# Substitutions in a nanobody against zebrafish Lrrc39

The nanobody covers a row of neighbouring loops on leucine-rich repeat-containing protein 39 (Lrrc39) from Danio rerio, a surface of charged, polar and nonpolar side chains. Every structure and outcome described here is computed, not measured.

Target sequence: MTGVTVCCGTVNSIKALWETRIKKTKDDLKKEKEQKDRRAVGRLTGAWEDRIILAKLKEKIVTEEGRVILRIEKEEWKTLPPALVQLSQIQEWQLHRIGLQRIPRFISSFQSLIVLDLSRNSVTEIPKEIGKLTRLRELLLSYNRVSYVPEELGCCENLEKLELAMNRDLDELPTQLSNLKKLSHLDLSMNQFTTIPDCVVNLPSLEWLDMGSNILETLPDNIHRMEKLHTLWLPRNELEYLPDNISRMKSLDTLVLSKNKLRDIPPLMEGMSNLRFVNFRDNPLTYDVTLPDLNEDVEEEENDREMFGREFMNFYIQEARKRGSQNFTSVLNVMLEGVSETA

Starting nanobody: EVQVVESGGGLVQPGGSLRLSCAASGFTFSRYSYAMAWYRQAPGNQHERVAIITSGGSTNYPDSVKGRFTISRDNAKNTGYLQMNSLKSEDTAVYYCAARYWGESGYRPEYDYWGQGTQVTVSS

The predicted pose of the binder on its target:
Amino acid sequence: MTGVTVCCGTVNSIKALWETRIKKTKDDLKKEKEQKDRRAVGRLTGAWEDRIILAKLKEKIVTEEGRVILRIEKEEWKTLPPALVQLSQIQEWQLHRIGLQRIPRFISSFQSLIVLDLSRNSVTEIPKEIGKLTRLRELLLSYNRVSYVPEELGCCENLEKLELAMNRDLDELPTQLSNLKKLSHLDLSMNQFTTIPDCVVNLPSLEWLDMGSNILETLPDNIHRMEKLHTLWLPRNELEYLPDNISRMKSLDTLVLSKNKLRDIPPLMEGMSNLRFVNFRDNPLTYDVTLPDLNEDVEEEENDREMFGREFMNFYIQEARKRGSQNFTSVLNVMLEGVSETA
Amino acid sequence: EVQVVESGGGLVQPGGSLRLSCAASGFTFSRYSYAMAWYRQAPGNQHERVAIITSGGSTNYPDSVKGRFTISRDNAKNTGYLQMNSLKSEDTAVYYCAARYWGESGYRPEYDYWGQGTQVTVSS
Repeated sequence: MTGVTVCCGTVNSIKALWETRIKKTKDDLKKEKEQKDRRAVGRLTGAWEDRIILAKLKEKIVTEEGRVILRIEKEEWKTLPPALVQLSQIQEWQLHRIGLQRIPRFISSFQSLIVLDLSRNSVTEIPKEIGKLTRLRELLLSYNRVSYVPEELGCCENLEKLELAMNRDLDELPTQLSNLKKLSHLDLSMNQFTTIPDCVVNLPSLEWLDMGSNILETLPDNIHRMEKLHTLWLPRNELEYLPDNISRMKSLDTLVLSKNKLRDIPPLMEGMSNLRFVNFRDNPLTYDVTLPDLNEDVEEEENDREMFGREFMNFYIQEARKRGSQNFTSVLNVMLEGVSETA
Repeated sequence: EVQVVESGGGLVQPGGSLRLSCAASGFTFSRYSYAMAWYRQAPGNQHERVAIITSGGSTNYPDSVKGRFTISRDNAKNTGYLQMNSLKSEDTAVYYCAARYWGESGYRPEYDYWGQGTQVTVSS
């Protein structure tokens, strides 16, 4: 779309060539009067521009730790020229803030590609040709405009990391994503997901999931199928309840649930022995619970510990159990107390 | 001034239907990344989200209304709709339309717009 803008840096060289040719006399100028065969001049000019573009691209290639990297940052390349295919041995694209609007279909020619980092561009589509990149381990498209993920992404059998944070219209994923047997890291934060898609729950190797700042209202009842998940970020959603099966997520170490609409904590979470970091801040929990303060010397961080941590979670569960058994006589008073923090 | 205005509420018998409308003014849905949602509140209860439609067109409903309520939007008319069928007395509430905004840094609740609400009453 704007590859011409990238080419403009070479226009002066072309102009100099034209000026040199103008100084050559006679037959060249008289032949230029002949209208019939302007194609030779056009082809020479086009081929020269392609060589200039390719030379500029070669200057962007670096080698680090044995990898051949195409690195472009903060330089306008709204499109990538087809001449780039001549550099198909590149193993990483690191193209940040270049205004890229499309991933080119010729991406399939880059069979050595391990990392495709197009973060902070204007990419609207992932082409189906992405599925040809069977060596791809990382696809980073955070801060773009992707609204659709093609089913062919499920063919990237070696993909380990997928980042699609802040693609603000993204709201669903293809079922074939569950074919990614090696995917361990998935960032879907700051999008418009209304649920955790089934294909995500069925990812067999997923260890890290961020779906913060979406519009989740519930979590799937079968969330416990995520047996390897150790980190789950869900802040700034609209979760009202957690499924009881969350307590069966035996690998879960870190669970962030701040700024949701949770009213209670499932009692069976008390048994989650691997859960080391849990954050319930800014949820309207039914009971107003304050941890016993037994150490005044270190209490300066008490506000940071409210509705936060395993100790708070367990204490809340115990207090909810006590107050629940007494609840038939005091229900209205409990509902009015709220467990909200000042924002 | 940017605002959303609900209409279409009223009194209906159990089993009946209503269609709520949410007209937006001062902004254009297709120019911005807005999700549209309907919330309801009955006396003594907290707000419940009963439908959401994303900027991409995906919809979601809680079990309490799934199969009975349908949310839609017409970007050309800058209007969202909630079709409510097979209404029950439990659906009696004030219904609020909300336009929820996504900016360059994600969801921006300070740019959300809420209507004033329209009453839906289901009684025989």

Numbering runs sequentially along each chain, not by an antibody scheme. Residues belong to the binder unless marked as the target's. Each mutant is made from, and compared with, the working design: the best so far.

1. Do T54E, G56Y, G57R and S58R, all in the binding loop CDR2, impair binding? T54 and S58 hydrogen-bond to target D171, T54 also rests against target Q192, and both glycines graze this patch. Yes, predicted binding is severely impaired, and the starting design stays. The mutant cannot be placed with confidence, so its contacts are unknown. Glutamate may repel target D171, and the larger side chains may crowd the loop, but these effects cannot be separated.

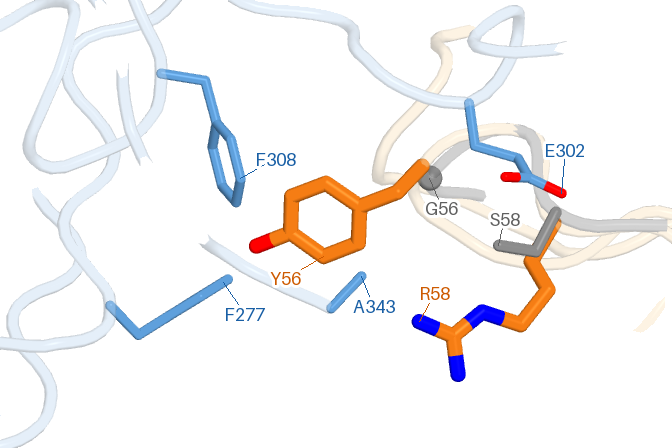
G56Y and S58R with target F277, E302, F308 and A343, the old binder laid onto the new pose (old side chains gray, new ones orange, target residues blue). These views use one predicted model apiece and draw its polar contacts as dashes; the discussion ignores those that don't recur across predictions.

2. Do R31E, Y32G, G56K and S105Y undermine what the working design does well? R31 and Y32 in CDR1 make no lasting contact, G56 grazes target D169 and D171, and S105 in CDR3 brushes target M166 and M190. No, predicted binding improves greatly, and all four are carried forward. K56 forms a salt bridge with target D171, lies against target D169 and hydrogen-bonds to the backbone of target S147. The other new residues contact little or nothing. A positive charge reaching an acidic patch is a plausible explanation, though G56K is not tested alone.

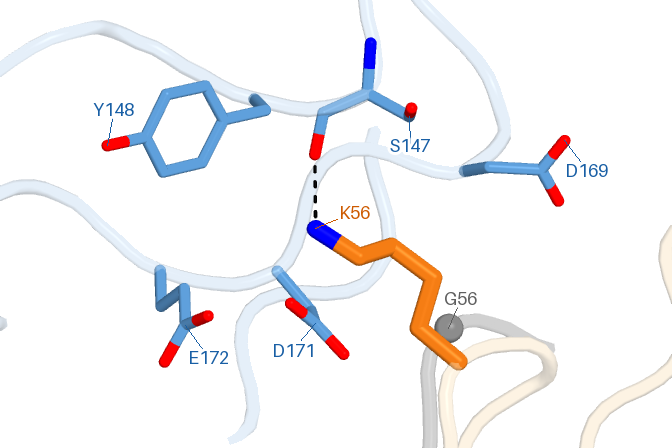
G56K with target S147, Y148, D169, D171 and E172.

3. If we swap in S33T, A35F, S58Y, W102S and G103D, does the binder hold on any differently? S33 hydrogen-bonds to target R168, D169 and Q192, and S58 to target D171. W102 in CDR3 lies against target R168, N191, Q192 and I215, while A35 and G103 make only glancing contact. Yes, it is predicted to lose much of its hold, and the working design stays. No reliable pose emerges. Serine cannot fill the space of a tryptophan ring, a likely cost, although any of the other substitutions could contribute.

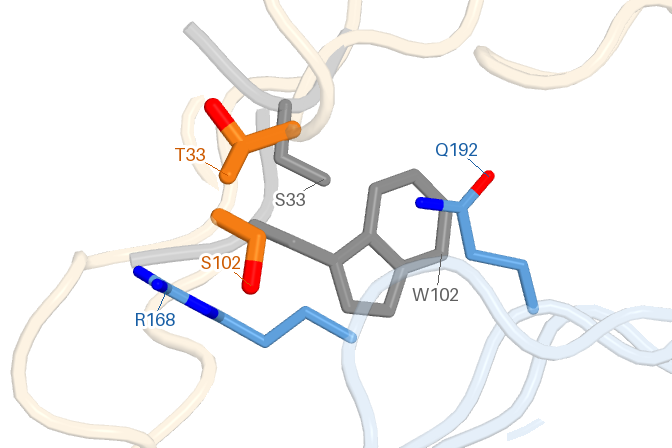
S33T and W102S with target R168 and Q192, the old binder laid onto the new pose.

4. Do E31S and P62K impair binding? E31 has no steady partner, and P62, in the framework, rests on target E217. No, predicted binding is left intact, but with no gain the pair is set aside. K62 makes a salt bridge with target E240, while R49 loses its own with target E217. One charge pair may simply offset the other.

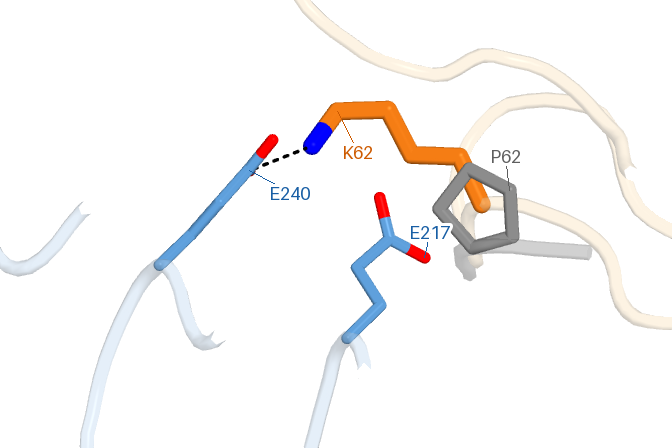
P62K with target E217 and E240.

5. Do T54Y, K56L, W102T, G103Q and E104D undermine the working design? T54 and K56 both engage target D171, W102 spans target R168, N191, Q192 and I215, and G103 and E104 skim the area around target M166 and R168. Yes, computed binding falls sharply, and none is kept. The pose is too uncertain to read contacts from. Losing both the lysine's charge and the tryptophan's broad ring probably weakens two parts of the interface at once.

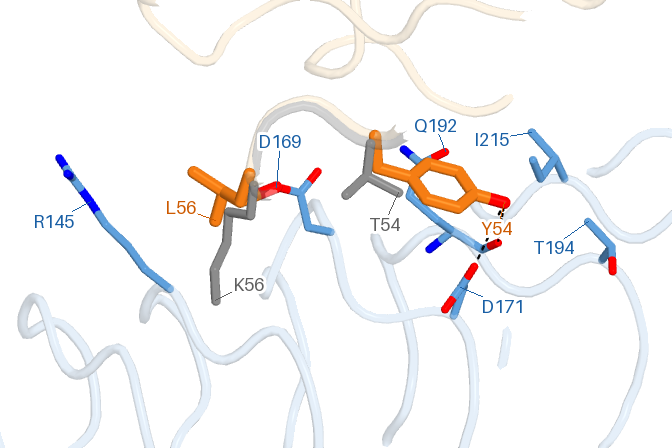
T54Y and K56L with target R145, D169, D171, Q192, T194 and I215, the old binder laid onto the new pose.

6. With E31S, S58N, P62K, G103S and Y107W, does the binder hold on any differently? S58 hydrogen-bonds to target D171, P62 rests on target E217, G103 grazes target M166 and R168, and E31 and Y107 have no regular partner. Yes, it is predicted to hold slightly better, and this becomes the working design. N58 keeps the hydrogen bond and fits more closely against target D171, K62 pairs with target E240, and W107 brushes target R236. K56 also gains a salt bridge with target E172. Small gains may be adding up, with no single substitution shown to be responsible.

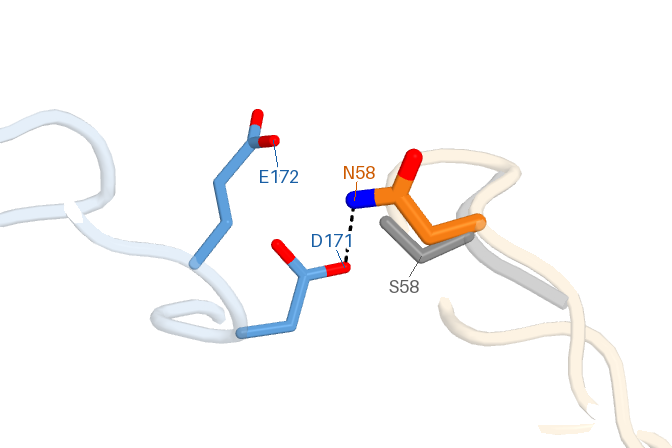
S58N with target D171 and E172.

7. Does W107L impair binding? W107 only brushes target R236. No, modelled binding is about the same, and W107 stays. Leucine lightly touches target N214 and I215 instead. Neither side chain is closely engaged here, which probably explains the tolerance.

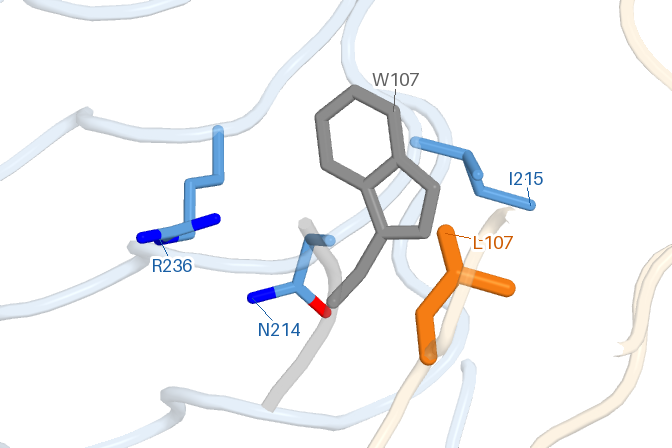
W107L with target N214, I215 and R236.

8. Do N58S and A98V undermine the working design? N58 hydrogen-bonds to and leans on target D171, while A98 makes no steady contact. No, the mutant keeps pace in the prediction, though it is not adopted. S58 retains the hydrogen bond, suggesting that either small polar residue serves. Elsewhere, the binder's E1 and V2 reach target E19, while Q46 loses target R263 and K56 loses its salt bridge with target E172.

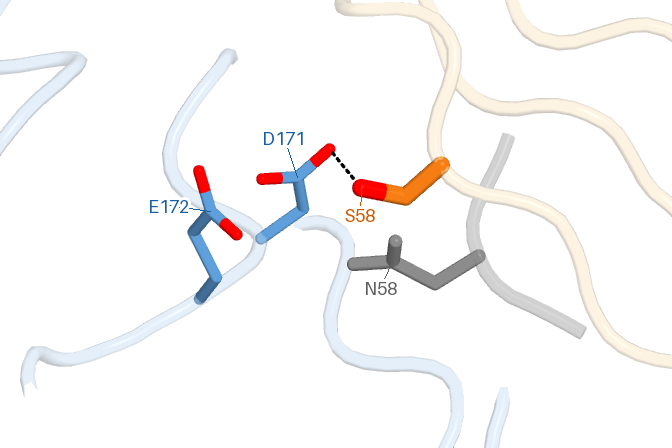
N58S with target D171 and E172.

9. If we swap in K56R, R100K and Y111V, does the hold change? K56 contacts target S147 and pairs with target D171 and E172, R100 pairs with target E238, and Y111 has no lasting contact. Yes, the binder is predicted to hold on better, and all three enter the working design. R56 and K100 preserve the salt bridges, and R56 also lies against target D169. I52 settles onto target T194 and W107 onto target N214 and I215, while V111 has no partner. A closer overall fit may explain the gain, which cannot be assigned to one substitution.

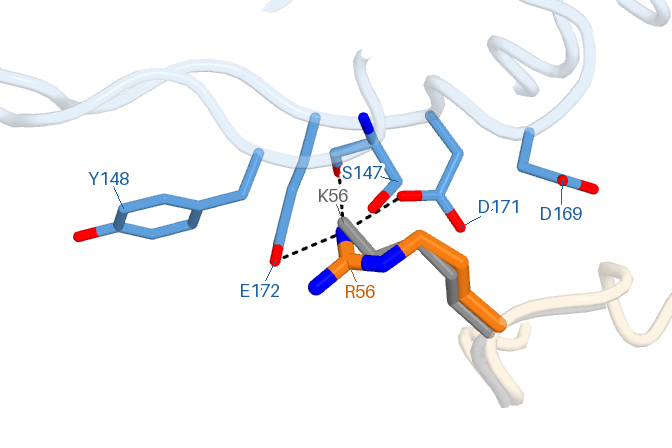
K56R with target S147, Y148, D169, D171 and E172.

10. Does V111M impair binding? V111 makes no steady contact with the target. No, predicted binding is essentially unchanged, and valine stays. Methionine finds no partner either, probably the reason it matters little. New hydrogen bonds from Q46 to the backbone of target K261 and from R56 to target S147 bring no evident benefit.

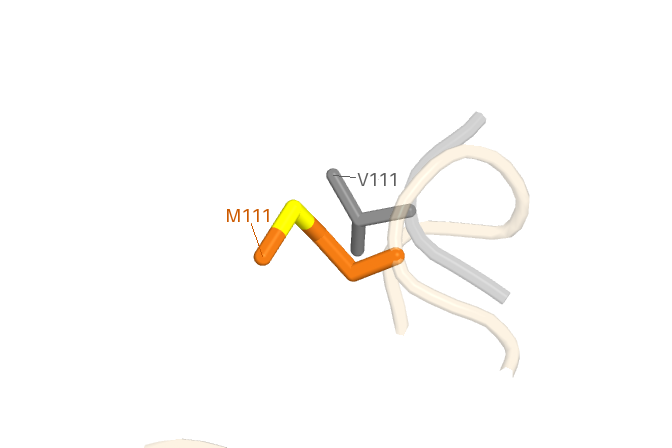
V111M, with no target residue close enough to be drawn.

11. Do T54K, R56L and E110W undermine what the working design does well? T54 contacts target D171 and Q192, R56 engages target S147, D169, D171 and E172, and E110 pairs with target R236. Yes, predicted binding is far worse, and the working design stays. K54 gains a salt bridge with target D171 and W110 a hydrogen bond to the backbone of target N191, but L56 merely rests on target D169. The salt bridges from positions 56 and 110 vanish, and framework residues Y39, Q46 and R49 lose close contacts. These losses seem to outweigh the new interactions.

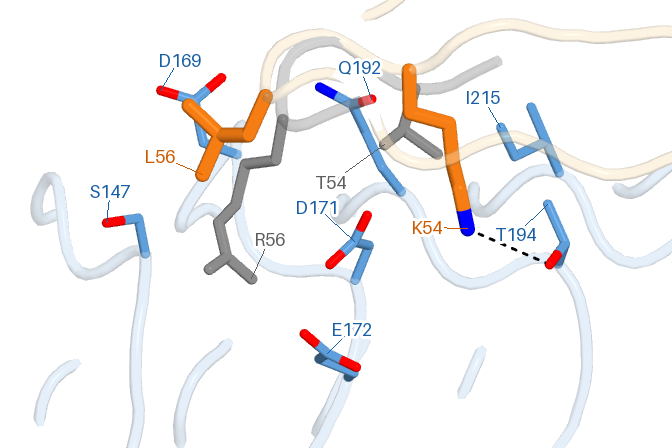
T54K and R56L with target S147, D169, D171, E172, Q192, T194 and I215.

12. With R56K and A99T, does the binder hold on any differently? R56 bonds to the backbone of target S147 and pairs with target D171 and E172, while A99 has no regular partner. Not really: the computed hold is much as before, and neither is kept. K56 reproduces those interactions and T99 adds no steady contact, suggesting that either long, positive side chain suits position 56.

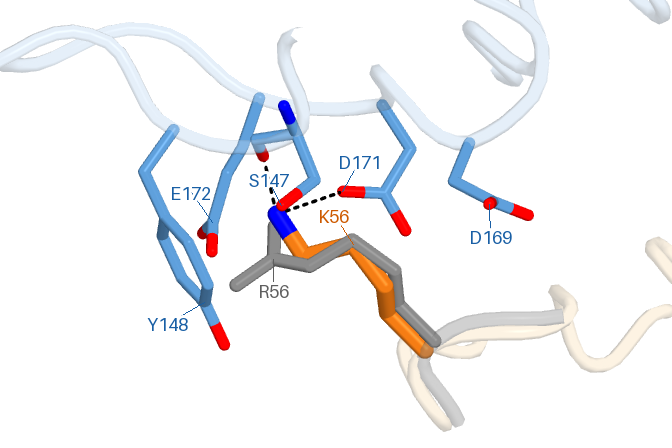
R56K with target S147, Y148, D169, D171 and E172.

13. Does K62R impair binding? In the working design, K62 forms salt bridges with target E217 and E240. No, binding is predicted to remain intact, and lysine stays. Arginine makes the same bridges, so the shared charge probably makes the two interchangeable. R49 also pairs with target E217 and Y105 meets target V11, without a clear gain.

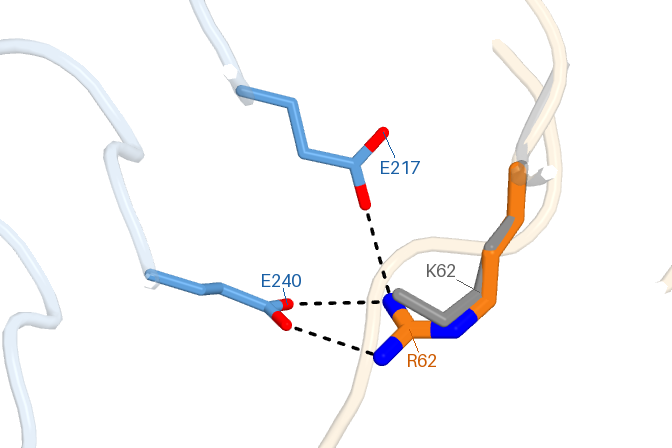
K62R with target E217 and E240.

14. Do R56K, K62R and V111F together undermine the working design? R56 pairs with target D171 and E172, K62 with target E217 and E240, and V111 has no partner. No, the mutant keeps pace in predicted binding, and the working design is unchanged. All those salt bridges persist and F111 makes no lasting contact, consistent with charge mattering more than the choice of basic residue.

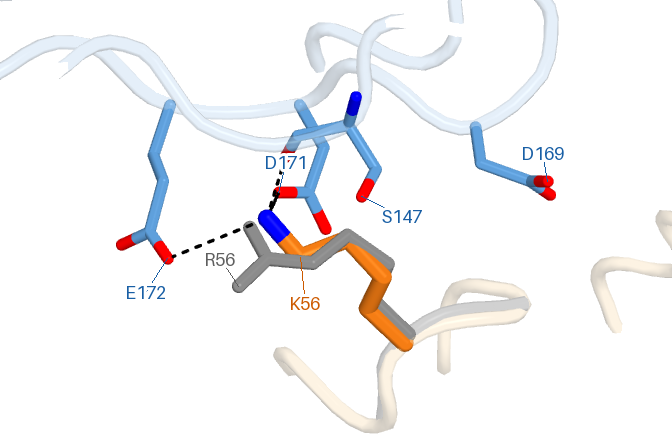
R56K with target S147, D169, D171 and E172.

The best design overall is mutant 9, predicted to bind far better than the start, with a confidently modelled interface. Relative to the start, it carries R31S, Y32G, G56R, S58N, P62K, R100K, G103S, S105Y, Y107W and Y111V.

Final nanobody: EVQVVESGGGLVQPGGSLRLSCAASGFTFSSGSYAMAWYRQAPGNQHERVAIITSRGNTNYKDSVKGRFTISRDNAKNTGYLQMNSLKSEDTAVYYCAAKYWSEYGWRPEVDYWGQGTQVTVSS

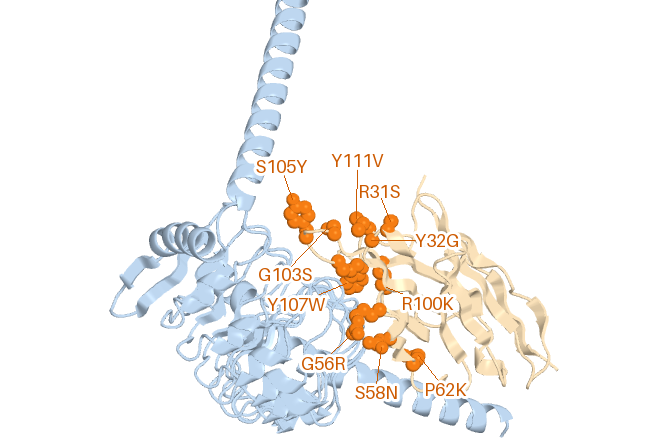
The whole final complex, with the target pale blue, the binder pale orange and side chains that differ from the start as orange spheres.

Against this target, the predictions favor positive side chains facing the acidic loops: arginine or lysine at 56 for target D171 and E172, and at 100 for target E238. Either also suits 62, beside target E217 and E240, although adding that charge brings no clear gain in mutant 4. Short polar residues at 33, 54, 55 and 58 supply hydrogen bonds around target D169, D171 and Q192. W102 and I52 provide nonpolar surface against target I215, Y39 and R49 engage target E238, and E110 pairs with target R236. Position 111 accepts varied hydrophobic residues.

The predictions disfavor combinations that put a large residue at 54, leucine at 56, arginine or tyrosine at 58, or a small residue in place of W102. Each of those warnings comes from mutants with several substitutions, so the individual costs remain uncertain.